Side-chain substitutions in a nanobody against an ArsR family regulator

The starting design is a 116-residue nanobody (VHH), modelled with all three CDR loops and part of its framework against an ArsR family transcriptional regulator from a Nitrososphaerota archaeon. All structures and effects on binding here are predictions, not measurements, and may be mistaken.

Target sequence: MENQKIKKAILTAMADPEMVNIINSTMYQSKSVYDIIMETKMPHTTAYRKIKWLVEQDLLVVDRICITDEGKKYSLFLSVFRSIVVKYENMKIVIETEQNIDPVNRLTERFFSL

Starting nanobody: EVQLVESGGGQVETGGSLRLSCQASGSTSIPSISAWFRQRPGKEREFVATITRNEVFITYGSSVKGRFTISRDNAKSTVYLQMNSLKPEDTAVYYCYAAWWGGGSWGQGTQVTVSS

The two are predicted to dock like this:
Amino acid sequence: MENQKIKKAILTAMADPEMVNIINSTMYQSKSVYDIIMETKMPHTTAYRKIKWLVEQDLLVVDRICITDEGKKYSLFLSVFRSIVVKYENMKIVIETEQNIDPVNRLTERFFSL
Amino acid sequence: EVQLVESGGGQVETGGSLRLSCQASGSTSIPSISAWFRQRPGKEREFVATITRNEVFITYGSSVKGRFTISRDNAKSTVYLQMNSLKPEDTAVYYCYAAWWGGGSWGQGTQVTVSS
């Protein structure tokens, strides 16, 4: 059941060019919503909605929490996967993935210095 | 305001097992990431395990892989750390961490002591 849920989420995201652009933007470096918008050129409301959905589906993670000079917190997002291969073979959909390098291990260095 | 509360720590013999729990209170939101860290005597805090909201990404520190299992029960807003085959080197204060969009929180820690 959980594998079917993630399979559906991956297929949904791959079918949506804007979601693909968000994943690409965050594949090698975690980025804020603002940075994602600047790279992908998508409207703010679209970016916020699709980033939220991708996080809810574990296709994107909150990699880091940053603090502005005014003390306001904002999130940096990172793609969970480095590669996704979708195959349709023998009347079955098979999804092969490569996970991103240690996206969450960096949390230790950031949050303990607070 | 979300608060994380650890429980399940204590003293156990080498080779024994413990199960830690980390329960979130004050929120119904499911964290994007939950994790366990530990601080051994005289050492810096180190990564133990992490789990994502839907368990798509689960990772362990090399010193605990194969012995510890992280899991979650989203209905109870709780994250668990099952620690098996415990060694004296696992003696530490164990902290849970969770991150939400726009925020993160640490628990106060729970002591685990593994006797020889």

Numbering runs sequentially along each chain, without an antibody scheme. In CDR1, Ser32 hydrogen-bonds to the backbone of target Val62, in a strand. CDR2 gathers around target Asp58, a loop residue, bonding to it through Thr52 and the backbone of residues 53 to 56. In CDR3, Trp101 lies among target Val33, Tyr48, Ile51, Lys52 and Phe77. Framework side chains meet target Thr108, Phe111 and Phe112. Each round alters the best design so far and is compared with it.

Round 1. Trp101Gln, in CDR3, ranks far worse. The indole lay against a largely nonpolar patch formed by target helices and a strand, and with glutamine the nanobody cannot be placed reliably. A smaller, polar amide probably cannot replace that broad hydrophobic contact.

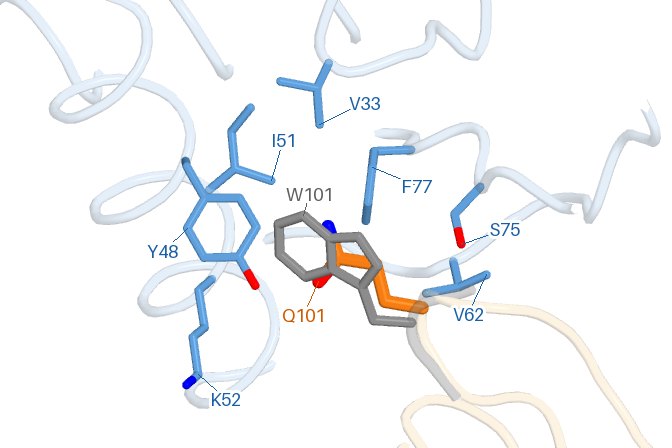
Trp101Gln laid onto the earlier pose, with the old side chain gray, the new one orange, and target residues including Tyr48, Ile51 and Phe77 blue. Dashes in these pictures mark polar contacts in a single prediction; the description keeps to bonds found in a majority of the models.

Round 2. Ser32Phe, in CDR1, is predicted to destabilize the complex greatly. Serine both touched target Val62 and bonded to its backbone, whereas the variant has no well-defined binding mode. Phenylalanine lacks the hydroxyl and may be too bulky so close to the strand.

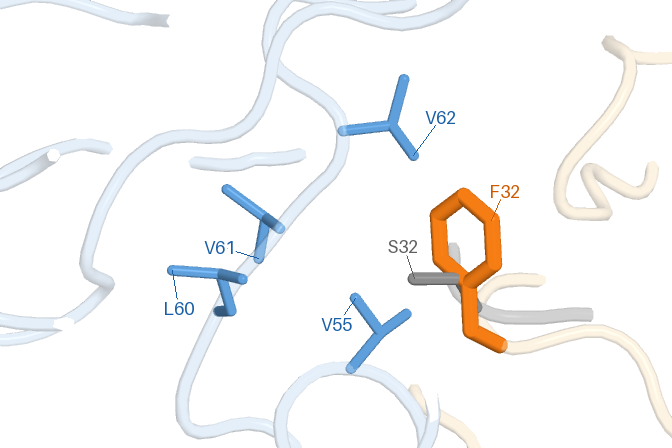
Ser32Phe beside target Val55, Leu60, Val61 and Val62.

Round 3. Ser32Trp ranks worse, again leaving the nanobody's position uncertain. Tryptophan can donate a hydrogen bond, but its large ring seems unlikely to approach the backbone of target Val62 as serine does.

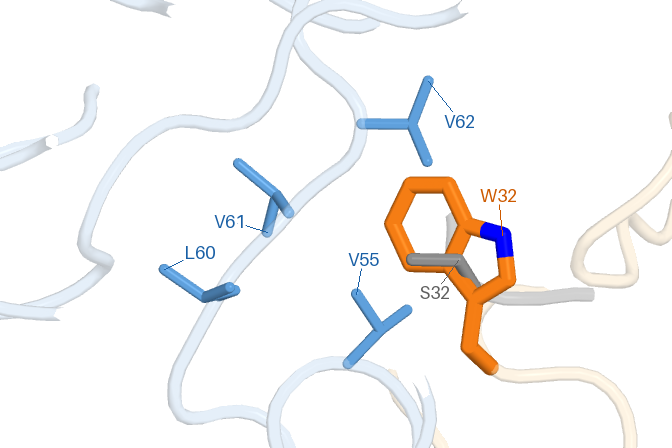
Ser32Trp beside target Val55, Leu60, Val61 and Val62.

Round 4. With Arg53Lys + Phe57His, both in CDR2, the design ranks far worse. Arg53 rested against target Glu56, and Phe57 against target Val80, Gln99, Pro103 and Val104. No dependable arrangement emerges for the variant. Lysine keeps the charge but loses the flat guanidinium group, and histidine is more polar than phenylalanine, so either could contribute.

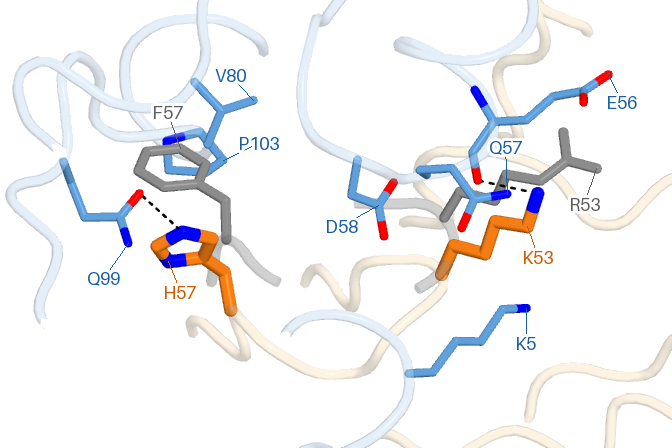
Arg53Lys + Phe57His with target Glu56, Asp58, Val80 and Gln99.

Round 5. Val56Glu + Gly104Val is predicted to be strongly destabilizing. In CDR2, Val56 nestled against target Ile6, Asp58 and Phe81, while Gly104 in CDR3 only grazed target Ile65 and Lys73. The new contacts are too uncertain to read. A carboxylate among nonpolar residues and beside an aspartate is a plausible liability, though the valine at 104 may share the blame.

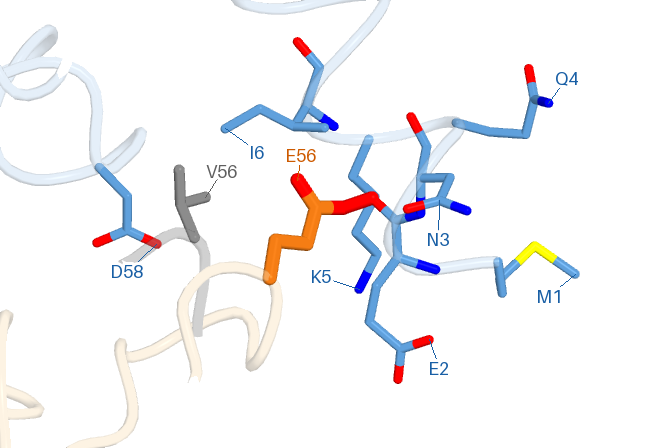
Val56Glu near target Lys5, Ile6 and Asp58.

Round 6. Glu55Ala + Val56Ile + Gly102Ser ranks about the same and is not kept. Backbone hydrogen bonds from positions 55 and 56 to target Asp58 disappear, as does the one from 102 to target Ser75. However, the nanobody's Trp100 backbone now bonds to that serine, and its Phe57 takes over contact with target Phe81 from position 56. These gains may offset the losses.

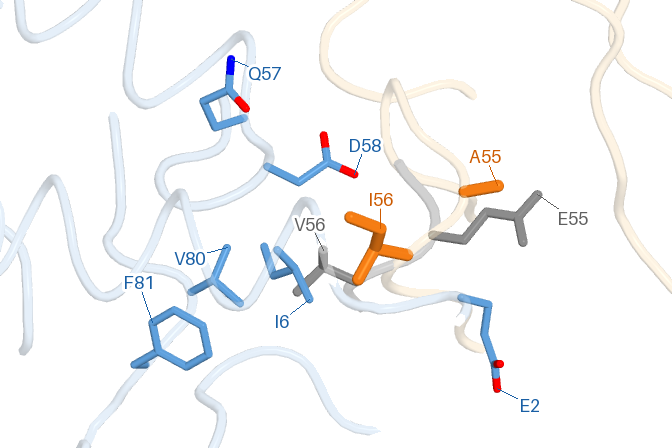
Glu55Ala + Val56Ile with target Ile6, Asp58 and Phe81.

Round 7. Thr52Ser + Thr59Val, in CDR2, ranks better and becomes the best design so far. Serine preserves the hydrogen bond to target Asp58. Val59 reaches target Pro103, where threonine had no lasting contact, although framework Phe37 loses target Thr108. A nonpolar side chain against the proline ring could explain the gain, but neither substitution is tested alone.

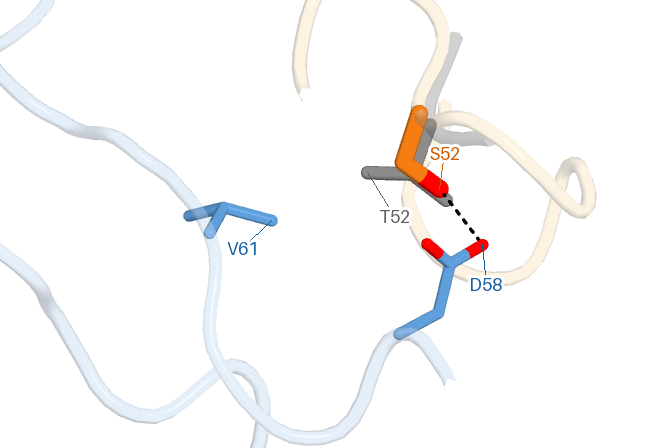
Thr52Ser beside target Asp58 and Val61.

Round 8. Gly102Leu + Gly103Ile, in CDR3, is predicted to destabilize the complex. The backbone bond from 102 to target Ser75 is lost, and the new residues merely brush target Ser75 and Ile65. Nanobody Ser32 also lets go of target Val62, while CDR2 gains bonds to target Lys5 and Glu56. Added bulk or reduced loop flexibility may shift the whole nanobody.

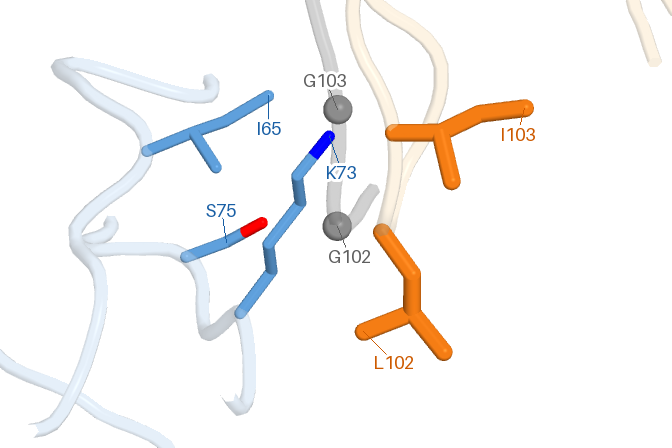
Gly102Leu + Gly103Ile with target Ile65, Lys73 and Ser75.

Round 9. Arg53Tyr + Trp101Ile ranks far worse. Arg53 had leaned on target Glu56 and Trp101 had covered the patch around target Tyr48, but the variant finds no convincing placement. Together with round 1, this suggests that position 101 needs size as well as hydrophobicity, although the tyrosine's effect cannot be separated.

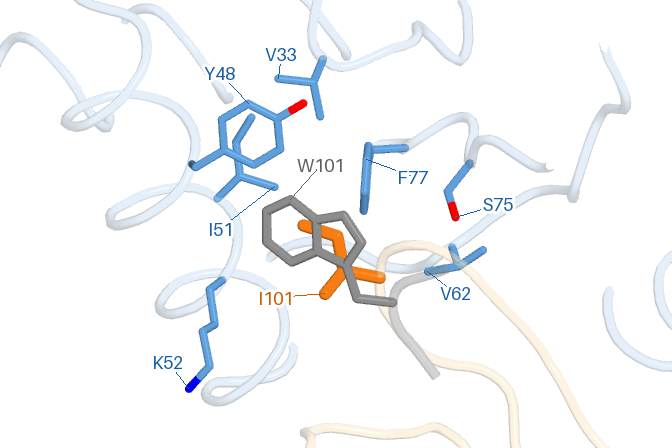
Trp101Ile among target Val33, Tyr48, Ile51 and Phe77.

Round 10. A large destabilization is predicted for Ser32Gly. Both the hydrogen bond and the packing with target Val62 vanish, and CDR2 loses part of its hold on target Asp58. Since removing the side chain and enlarging it both hurt, serine's combination of small size and a hydroxyl appears to matter.

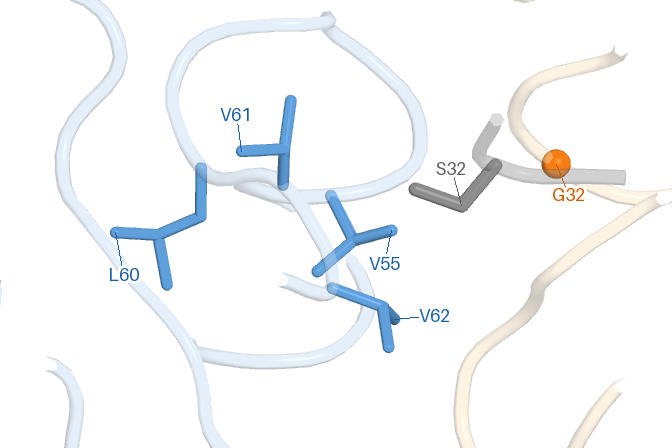
Ser32Gly beside target Val55, Leu60, Val61 and Val62.

Round 11. Ser32Glu + Asn54Lys ranks far worse. Ser32 bonded to the backbone of target Val62, and Asn54 to that of target Glu56. With both replaced, the model settles on no clear orientation. Long, charged side chains probably suit these close approaches less well than short, neutral ones.

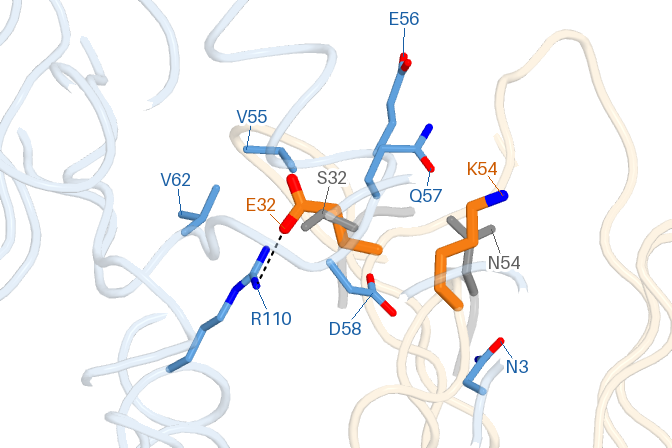
Ser32Glu + Asn54Lys with target Glu56, Asp58 and Val62.

Round 12. Ala99Leu, in CDR3, is predicted to stabilize the complex and is carried forward. Alanine met only target Val62, while leucine keeps that contact and extends to target Ile65. The longer side chain probably buries more of the strand's nonpolar surface.

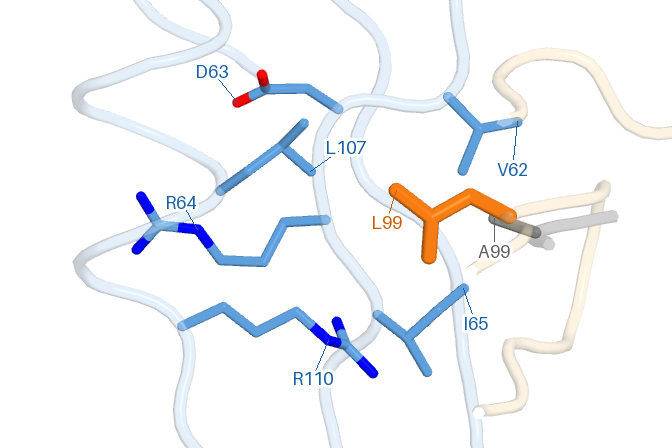
Ala99Leu along target Val62, Asp63, Arg64 and Ile65.

Round 13. Adding Ile33Leu + Phe57Leu + Gly104Ala, one in each CDR, gives a design that ranks better, and all three are kept. Position 33 still rests on target Val61, and 104 still skims target Ile65. Phe57 lay against target Val80 and Ile101, whereas leucine makes only light contacts. Elsewhere, nanobody Leu99 gains target Asp63 and Arg64, and nanobody Val59 moves from target Pro103 to Val104. The substituted residues' own contacts do not explain the gain, which may reflect a small resettling of the interface.

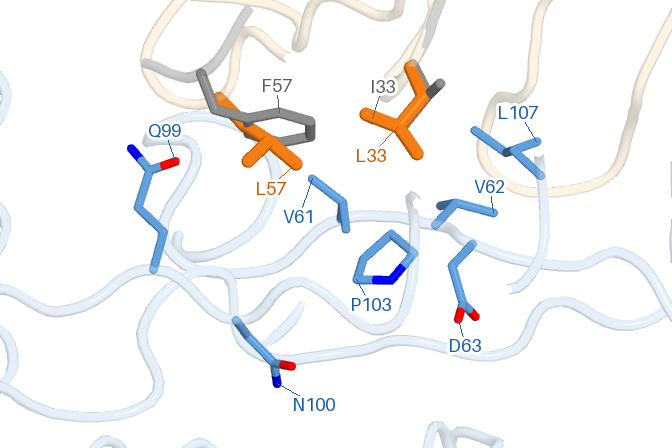
Ile33Leu + Phe57Leu with target Val61, Gln99 and Asn100.

Round 14. Thr50Pro + Val56Ile + Trp101Glu is predicted to destabilize the complex severely. Glu101 gives up the tryptophan's whole patch and only grazes target Val62 and Ser75. Ile56 packs as valine did but loses its backbone bond to target Asp58, and Pro50 drops faint contacts with target Val104 and Leu107. Losing the indole is the likeliest cause, given round 1, though proline could also distort CDR2.

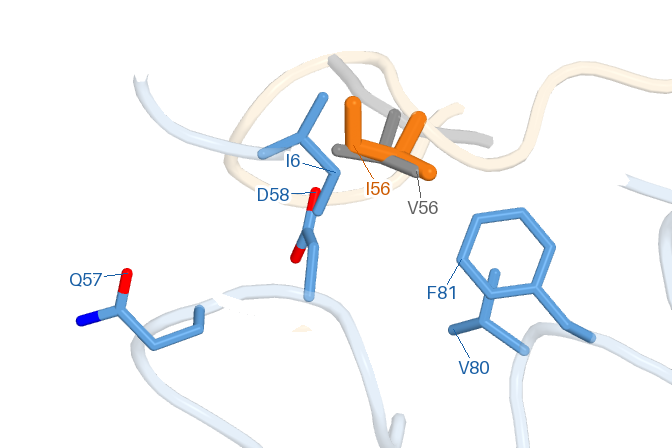
Val56Ile with target Ile6, Asp58 and Phe81.

Round 15. Ser52Asn + Tyr97Phe ranks far worse. Ser52 bonded to target Asp58, while Tyr97, at the base of CDR3, lightly touched target Leu107. The variant's position is unresolved. The larger asparagine might disrupt the way CDR2 wraps the aspartate, but this pair alone cannot establish that.

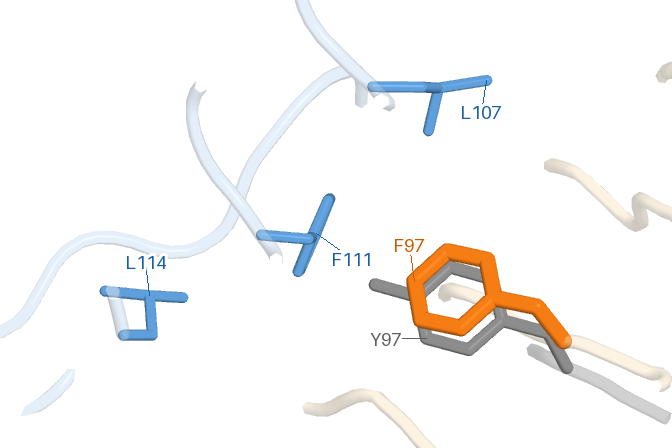
Tyr97Phe near target Leu107, Phe111 and Leu114.

Round 16. Tyr97Phe alone leaves the ranking essentially unchanged and is not adopted. Phenylalanine sits more fully against target Leu107 than tyrosine did, without evident benefit. The tyrosine hydroxyl thus seems dispensable, which points to Ser52Asn as the main cause of the drop in round 15.

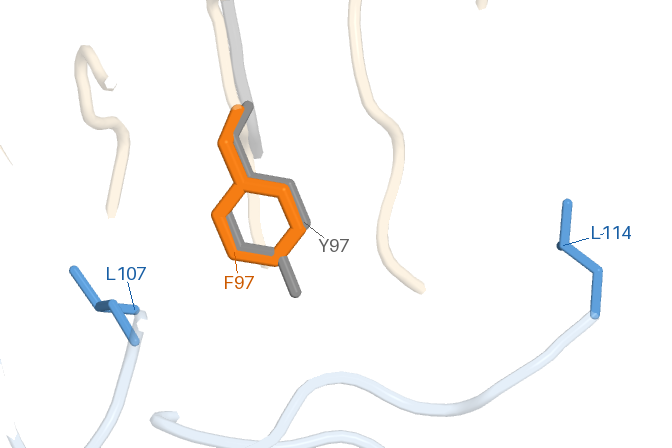
Tyr97Phe near target Leu107 and Leu114.

The best design overall comes from round 13 and carries Ile33Leu + Thr52Ser + Phe57Leu + Thr59Val + Ala99Leu + Gly104Ala. It ranks far better than the start, and its interface is predicted with confidence.

Final nanobody: EVQLVESGGGQVETGGSLRLSCQASGSTSIPSLSAWFRQRPGKEREFVATISRNEVLIVYGSSVKGRFTISRDNAKSTVYLQMNSLKPEDTAVYYCYALWWGGASWGQGTQVTVSS

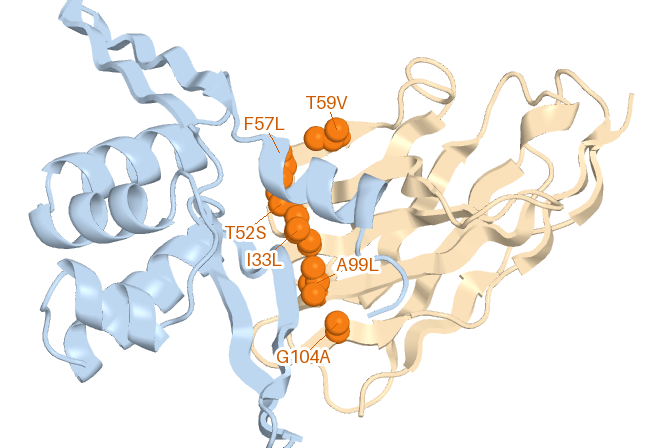
The final complex, with the target pale blue, the nanobody pale orange and side chains that differ from the start as orange spheres.

Against this target, the predictions favor a binder with three anchors. Tryptophan at 101 covers the patch formed by target Val33, Tyr48, Ile51, Lys52 and Phe77. Serine at 32 bonds to the backbone of target Val62. A small hydroxyl residue at 52 joins the backbone of residues 53 to 56 in holding target Asp58.

Around these anchors, the predictions favor aliphatic packing, most clearly from leucine at 99 along target Val62 to Ile65. The best design also sets Val56 against target Ile6 and Phe81, Leu33 against target Val61, and Val59 against target Val104, though these positions are varied only in combinations. An aromatic ring at 57 appears unnecessary. The predictions argue most directly against replacing the binder's Trp101 or Ser32. Evidence from combined substitutions also discourages asparagine at 52, a negative charge at 56, and bulky residues at 102 and 103.